# Design review: a minibinder for KorA

The starting design is a 90-residue minibinder, with four strands and two helices, that sits against a mostly helical surface of the KorA protein from Pseudomonadota.

Target: MTDTPLKKRVPQRCTLKELEEAVSYFRIAPATIERVQRVLVDGEAVSVVARGDNLTYQPLARTCNKVMDKVEELRSNAPVLVPPGWEEATIVAPVEFIAETRKRLERYLLDKGWKKSIA

Starting design: SSIREQILNLMKELLEMYKSGKEKSKYIVINSLLENDEYNVEVNMVISKETKMARVVISPLDKETGELTRIPMKMPVEEFEEFIKELEAQ

Co-folded model of the target and the binder:
């Protein structure tokens, strides 16, 4: 359609990897994640994305801002409060050993859980 | 069932939804709020079809102290399936 308005694009605000990591911290439905991706990663205007699905833009804008706030938090490596009985350490080791060790920690946390809550 | 068993079942459900191919979205999502006497536990799980990564964030809130902990996990879907099997074996 030759008389279709040109699509406006805004700069990419985050990468796909950053988006996927951030959205996992929130209760967000799949269709909403896709709309947020179109805004934050693909650079589509919030109003355009919302209108295309017959939605008002304000809830989508709030969700995008919430997700982007989490992205910025993750980027900053915001100081992690180290709980009692925990220690932060840096190790240099073969990549495969590090990956295996992270997997073991994840299993330990899930099994013992929050030790008090998952039994 | 215990919160552990409930989380394990949710992970299996997530993987089953991914494998079925029936979900139209790029993202397979399960969100749940679990509870016992000591904790409210928010569980947010996503598999991305595009990147084939599984991400799980488990967020227990201690009812007595109000302390919120967040435990993020991520791995390729193939490793997620093996992770689930290993948890079942315990």
């Amino acid at each position: 359609m030759t008389d279709t308005p040109l699509k406006k694009r805004v700069p990419q605000r985050c990468t796909l990897k950053e988006l996927e990591e951030a959205v996992s911290y929130f209760r967000i439905a799949p269709a909403t994640i896709e709309r947020v991706q179109r805004v934050l990663v693909d650079g589509e205007a919030v109003s355009v994305v919302a209108r295309g699905d017959n939605l008002t833009y304000q809830p989508l804008a709030r969700t995008c801002n919430k997700v982007m706030d989490k992205v910025e938090e993750l980027r900053s490596n915001a100081p992690v409060l180290v709980p009692p009985g925990w220690e932060e350490a840096t190790i240099v080791a073969p990549v495969e050993f590090i990956a295996e060790t992270r997997k073991r920690l994840e299993r330990y946390l899930l099994d013992k859980g929050w030790k008090k809550s998952i039994a | 069932s215990s919160i552990r068993e409930q989380i394990l079942n949710l992970m299996k459900e997530l993987l089953e939804m991914y494998k079925s191919g029936k979900e139209k979205s790029k993202y397979i999502v399960i969100n749940s709020l679990l509870e016992n006497d000591e904790y409210n536990v928010e569980v947010n799980m996503v598999i991305s079809k595009e990147t084939k990564m599984a991400r799980v964030v488990i967020s227990p809130l201690d009812k007595e102290t109000g302390e919120l902990t967040r435990i993020p996990m991520k791995m390729p879907v193939e490793e997620f399936e093996e992770f689930i099997k290993e948890l079942e074996a315990q």

The binder's strands and loops cover target residues between Leu16 and Gln37, with hydrogen bonds to Glu20, Glu34 and Gln37. Its last helix meets target Lys103, Arg107 and Leu110, while its first reaches target Trp114 and Ile118.

All structures and outcomes here are computed predictions, with nothing measured in a lab. Each step makes replacements in the incumbent, the best binder so far.

## Step 1: E38K, E79R

Binder Glu79 forms a salt bridge with target Lys103, while Glu38 has no steady partner. Predicted binding is essentially unchanged, and the incumbent stays. Neither new side chain holds a contact, and the pose shifts. This salt bridge appears dispensable.

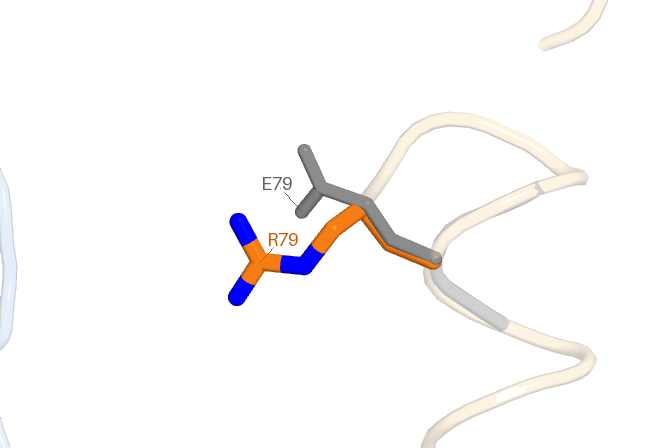
E79R, with no target residue near enough to draw; close-ups show old side chains in gray, new ones in orange and target residues in blue. Throughout, dashed lines are the polar contacts of just the one model drawn; the discussion ignores those that don't recur across predictions.

## Step 2: S1P, I7V, R55Y, M73L

Binder Arg55 lies against target Glu20, Glu21 and Ser24, and binder Ile7 against target Trp114. The other two positions lack stable contacts. Predicted affinity rises, and all four replacements are carried forward.

Tyr55 hydrogen-bonds to target Glu20 and rests against both glutamates, while Val7 loses its contact. In the shifted pose, binder Val46, Ser48 and Lys74 gain packing against the same target helix. A better-seated sheet may explain the result, though no replacement is isolated.

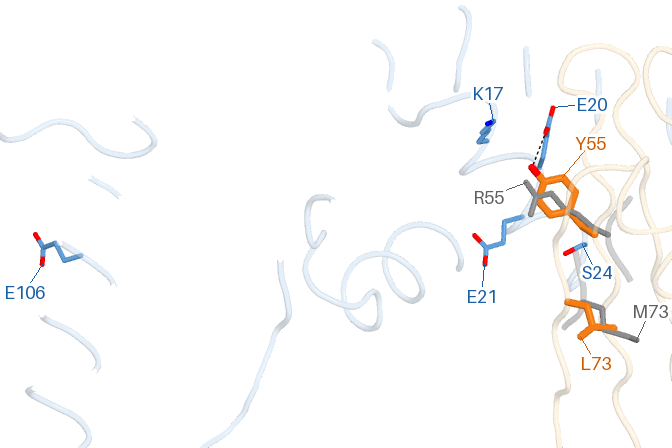
R55Y and M73L, with target Glu20, Glu21, Ser24 and Glu106.

## Step 3: S25N, E42D

Binder Ser25 hydrogen-bonds to target Glu34 from a loop, and binder Glu42 grazes target Arg27. Computed binding goes down sharply, and no reliable pose emerges. The larger asparagine may not reproduce serine's short-range bond, but E42D could also contribute.

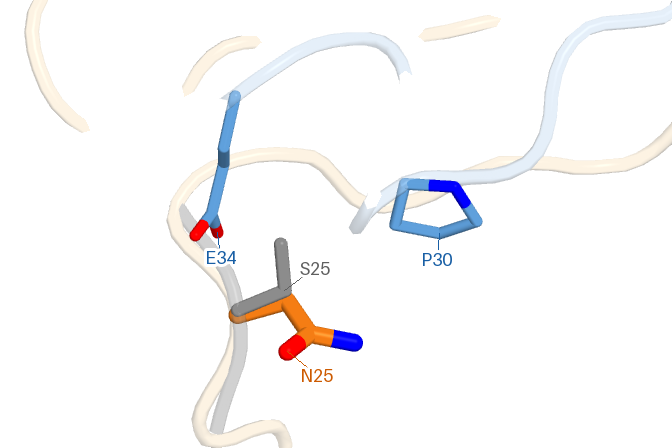
S25N laid onto the incumbent's pose, beside target Pro30 and Glu34.

## Step 4: N36D, L61K

Neither Asn36 nor Leu61, both on binder strands, has a steady target contact. The pair is predicted to be helpful, and this design becomes the incumbent.

Asp36 only brushes target Lys115, and Lys61 finds no partner. The pose shifts, however: binder Ile3 and Pro60 meet target Trp114, and binder Arg4 forms a salt bridge with target Asp111. Attraction between aspartate and lysine may encourage this shift, making the benefit largely indirect.

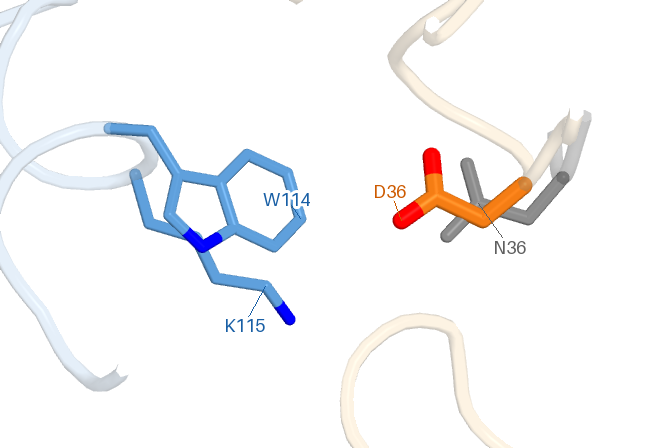
N36D, with target Trp114 and Lys115.

## Step 5: Q6R, E23Y

Gln6, in the binder's first helix, and Glu23, in a loop, make no lasting contact with KorA. The replacements are predicted to be harmless but are not kept. Neither new residue engages the target, which probably explains the tolerance.

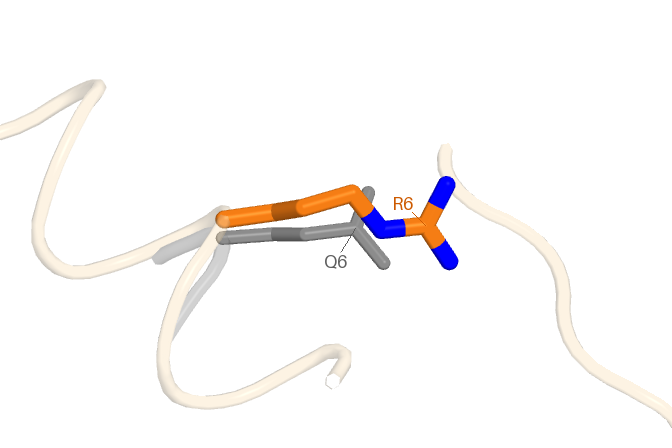
Q6R, with no target residue close enough to show.

## Step 6: R4Y, K26T, S48H, F83A

Binder Arg4 pairs with target Asp111, the Lys26 backbone bonds to target Glu34, and Ser48 bonds to target Glu20. Binder Phe83 rests on target Glu106, Arg107 and Leu110. The predicted loss is large, and the variant cannot be placed with confidence. Removing an aromatic ring and a positive charge while enlarging a small contact residue offers several possible causes.

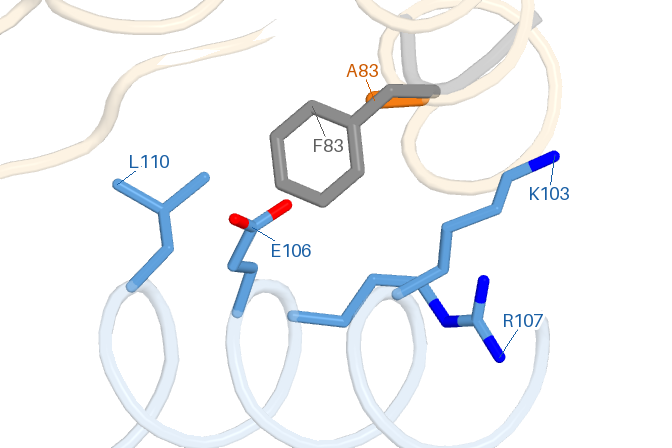
F83A laid onto the incumbent's pose, with target Lys103, Glu106, Arg107 and Leu110.

## Step 7: K26I, V57R

Binder Lys26 makes a backbone hydrogen bond to target Glu34, and Val57, on the binder's third strand, sits against target Ser24 and Tyr25. Predicted affinity falls steeply.

Ile26 keeps the bond, and Arg57 keeps the packing while adding a salt bridge to target Glu21 and a hydrogen bond to Ser24. These local contacts do not explain the drop. Elsewhere, binder Ile3 leaves target Trp114 and binder Phe83 leaves target Glu106, so the bulky arginine may disturb the wider fit.

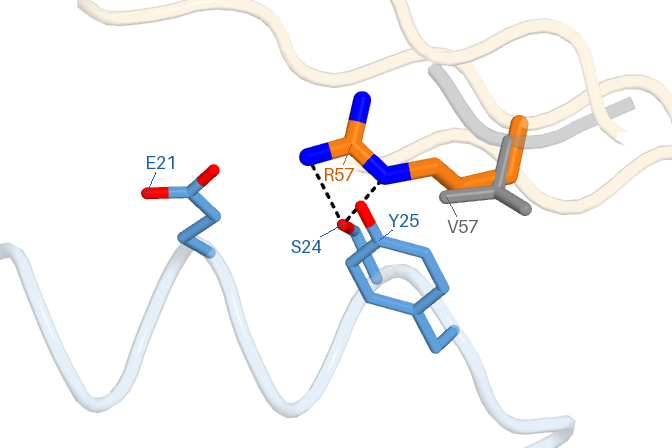
V57R, with target Glu21, Ser24 and Tyr25.

## Step 8: D36Q, V46T, E67H, K74R

Binder Val46 touches target Ser24, and binder Lys74 both packs and pairs with target Glu21. Binder Asp36 and Glu67 skim target Lys115 and Ser117, respectively. Predicted binding is reduced.

Thr46 hydrogen-bonds to target Ser24 and Arg74 retains the salt bridge, but Gln36 and His67 hold no contact. The pose moves, undoing the binder Arg4 and Pro60 contacts gained in step 4. This fits a positioning role for Asp36 without proving one.

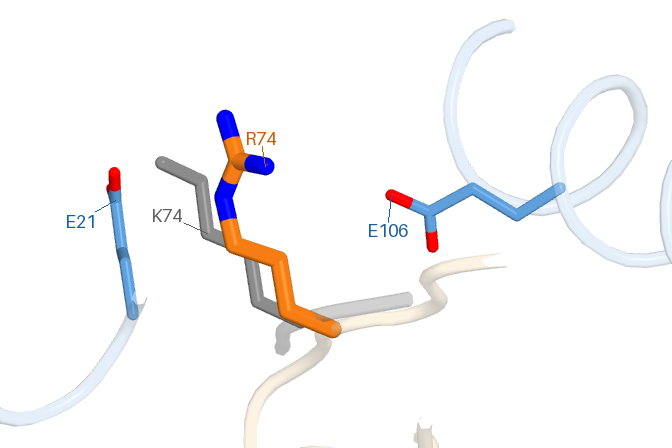
K74R, with target Glu21 and Glu106.

## Step 9: T51D, E86Q

Binder Thr51 lies in a loop against target Leu16 and Lys17 and hydrogen-bonds to Glu20. Binder Glu86 forms a salt bridge with target Arg107. The result is a large predicted loss. Asp51 puts negative charge beside target Glu20, and Gln86 gives up the bridge, so both probably worsen the charge match.

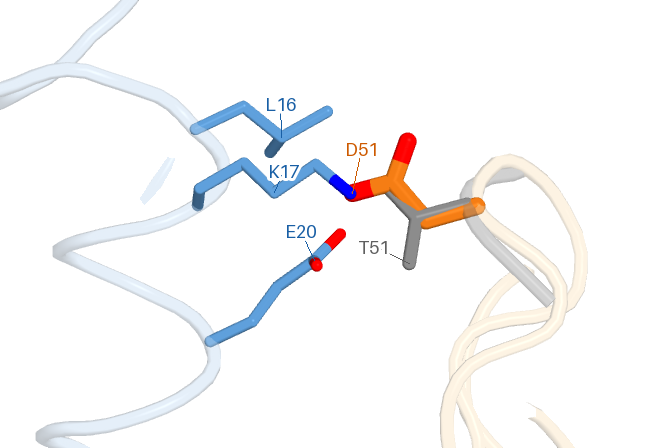
T51D, with target Leu16, Lys17 and Glu20.

## Step 10: R4F, N31D, L73A, K74S

Binder Arg4 and Lys74 form salt bridges with target Asp111 and Glu21, respectively, while binder Asn31 and Leu73 touch target Arg27 and Glu106. Computed binding goes down.

Asp31 stays against target Arg27 without forming a salt bridge, and the other three positions disengage. Binder Ile71 also leaves target Leu109 and Trp114, suggesting a cumulative loosening.

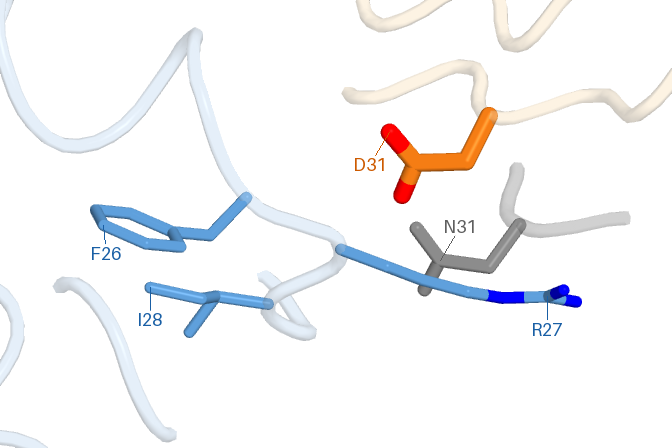
N31D, with target Phe26, Arg27 and Ile28.

## Step 11: N31K, V46I, E50P, L73Q

Binder Asn31, Val46, Glu50 and Leu73 contact target Arg27, Ser24, Leu16 and Glu106, in that order. The set is predicted to be very harmful.

Lys31 remains against target Arg27, and Ile46 additionally reaches target Val23. Pro50 keeps only a glancing contact, and Gln73 none. Neighbouring positive charges, a stiffened loop and lost packing are all plausible causes.

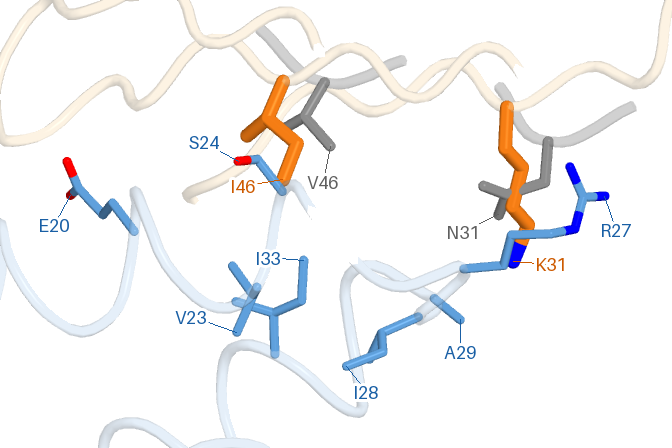
N31K and V46I, with target Val23, Ser24, Arg27 and nearby residues.

## Step 12: E42D, Y55H, K74V, F83A

Binder Glu42 lightly touches target Arg27, binder Tyr55 and Lys74 engage target Glu20 and Glu21, and binder Phe83 covers target Glu106, Arg107 and Leu110. Predicted binding is greatly reduced.

Asp42 gains a salt bridge to target Arg27. However, His55 packs without tyrosine's hydrogen bond, Val74 leaves target Glu21, and Ala83 scarcely reaches target Arg107. Together these losses seem to outweigh the new bridge.

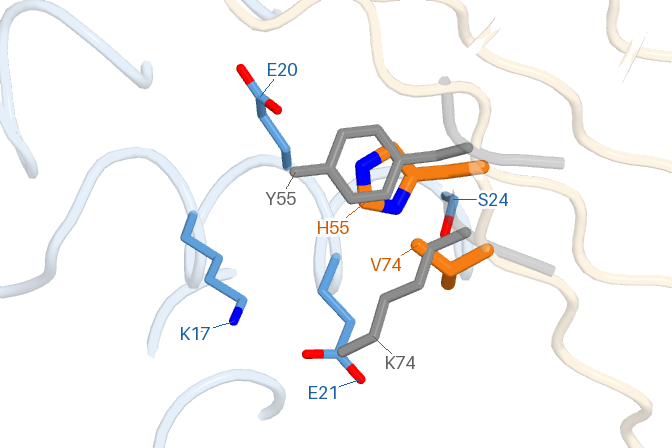
Y55H and K74V, with target Lys17, Glu20, Glu21 and Ser24.

## Step 13: P60D, R70I

Binder Pro60 rests on target Trp114. Binder Arg70 lies against target Tyr25, close to the like charge of target Lys70. Predicted affinity falls sharply, leaving no trustworthy pose. Aspartate may suit the tryptophan poorly, and isoleucine may sacrifice the tyrosine contact even as it removes the repulsion.

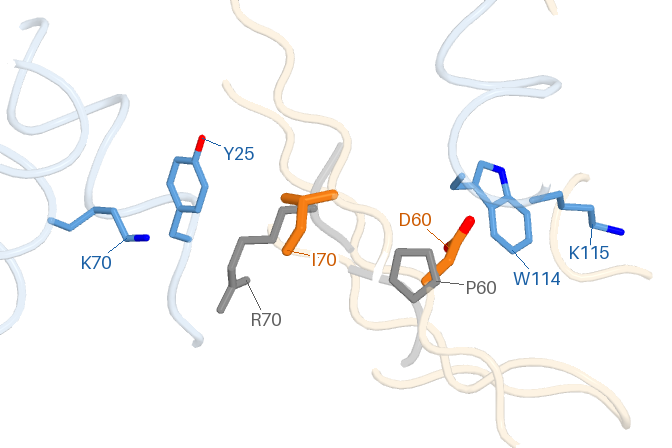
R70I and P60D laid onto the incumbent's pose, with target Tyr25, Lys70, Trp114 and Lys115.

## Step 14: Y27W, I28L, K74S, F83L

Binder Tyr27 nestles among target Glu20, Ile33 and Glu34 and hydrogen-bonds to Gln37, while binder Ile28 has no steady partner. Binder Lys74 pairs with target Glu21, and binder Phe83 meets the target helix around Arg107. There is a predicted loss.

Trp27 keeps the hydrogen bond and spreads onto target Leu16, Leu19 and Pro30, but Leu28, Ser74 and Leu83 hold no contacts. Binder Ile3, Arg4 and Pro60 also lose their partners. Extra packing on one patch apparently cannot offset losses on the other.

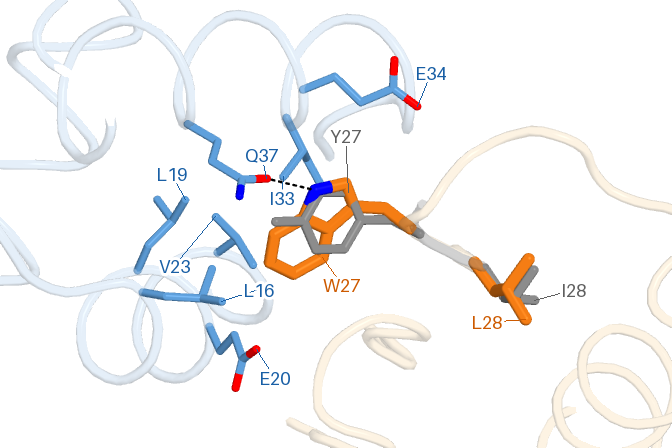
Y27W and I28L, with target Leu16, Leu19, Glu20, Ile33, Glu34 and Gln37.

## Step 15: M11R, Y27F, S48N, Y55L

Binder Met11 grazes target Leu110. Binder Tyr27 hydrogen-bonds to target Gln37, as binder Ser48 and Tyr55 do to target Glu20. Computed binding goes down steeply, and no dependable pose is found. Losing these hydroxyl groups is a likely cause, although Arg11 could also unsettle the binder's fold.

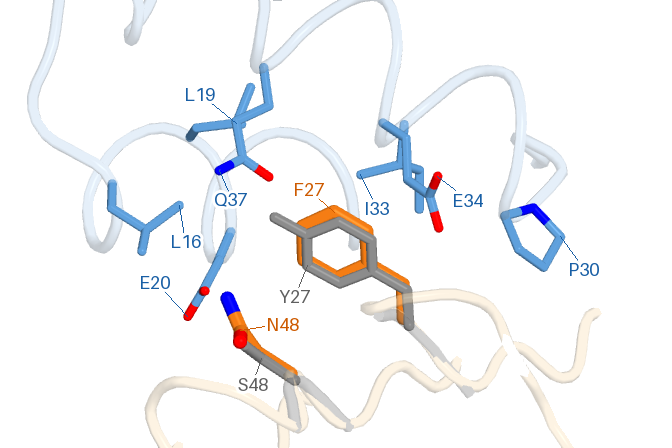
Y27F and S48N laid onto the incumbent's pose, with target Glu20, Ile33, Glu34 and Gln37.

## Step 16: N31H, K74S

Binder Asn31 touches target Arg27, and binder Lys74 forms a salt bridge with target Glu21. Predicted binding is about the same, so the incumbent stays.

His31 keeps its contact and adds a hydrogen bond to the backbone of target Ile28, while Ser74 loses the bridge. Either the effects cancel or the bridge matters little, so K74S cannot be assumed to explain steps 10 and 14.

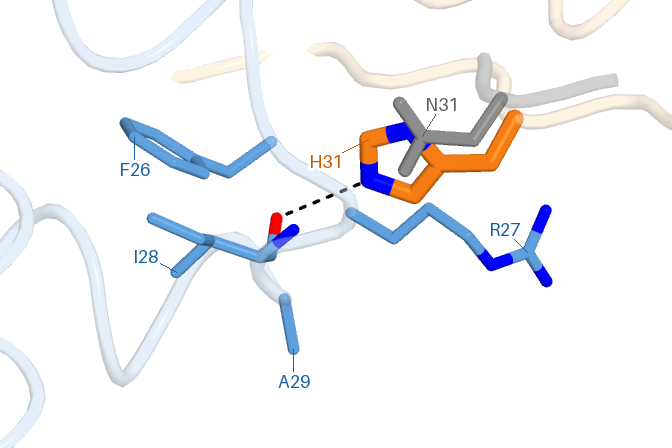
N31H, with target Phe26, Arg27, Ile28 and Ala29.

## The final design and what KorA wants

The best design comes from step 4 and carries S1P, I7V, N36D, R55Y, L61K and M73L. Its predicted binding is greatly improved over the start, and its interface is modelled with confidence.

Final design: PSIREQVLNLMKELLEMYKSGKEKSKYIVINSLLEDDEYNVEVNMVISKETKMAYVVISPKDKETGELTRIPLKMPVEEFEEFIKELEAQ

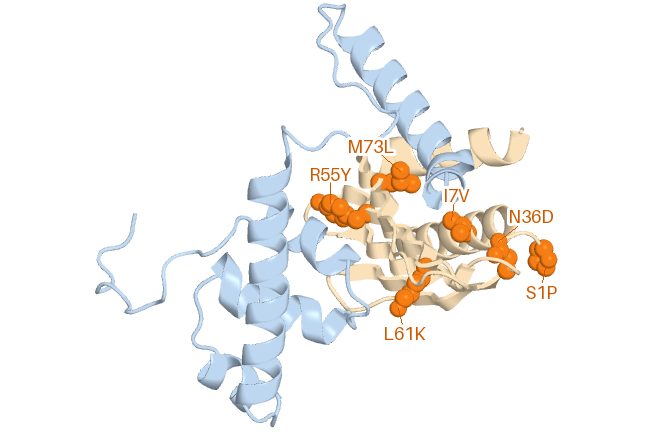
The final complex, with the target in pale blue, the binder in pale orange and side chains that differ from the start as orange spheres.

Because every step combines replacements, the preferences at single positions are inferences. Overall, the predictions favor a binder that holds two target patches at once.

On the patch from Leu16 to Gln37, they favor neutral hydroxyl groups: binder Ser48, Thr51 and Tyr55 around target Glu20, binder Ser25 at target Glu34, and binder Tyr27 at target Gln37. Compact valines at binder positions 46 and 57 suit the surface around target Ser24.

On the patch from Lys103 to Ile118, they favor the binder's aromatic Phe83 against target Arg107 and Leu110, supported by nonpolar binder Leu73 and Leu87. Binder Ile3, Pro60 and Ile71 supply nonpolar packing around target Trp114. Binder Glu86, Arg4 and Asp36 offer opposite charges to target Arg107, Asp111 and Lys115, respectively.

The predictions disfavor designs that put an acid beside target Glu20, charge binder positions 57 or 60, shrink binder Phe83 or strip the interface hydroxyls. They also disfavor adding contacts on one patch at the cost of loosening the other.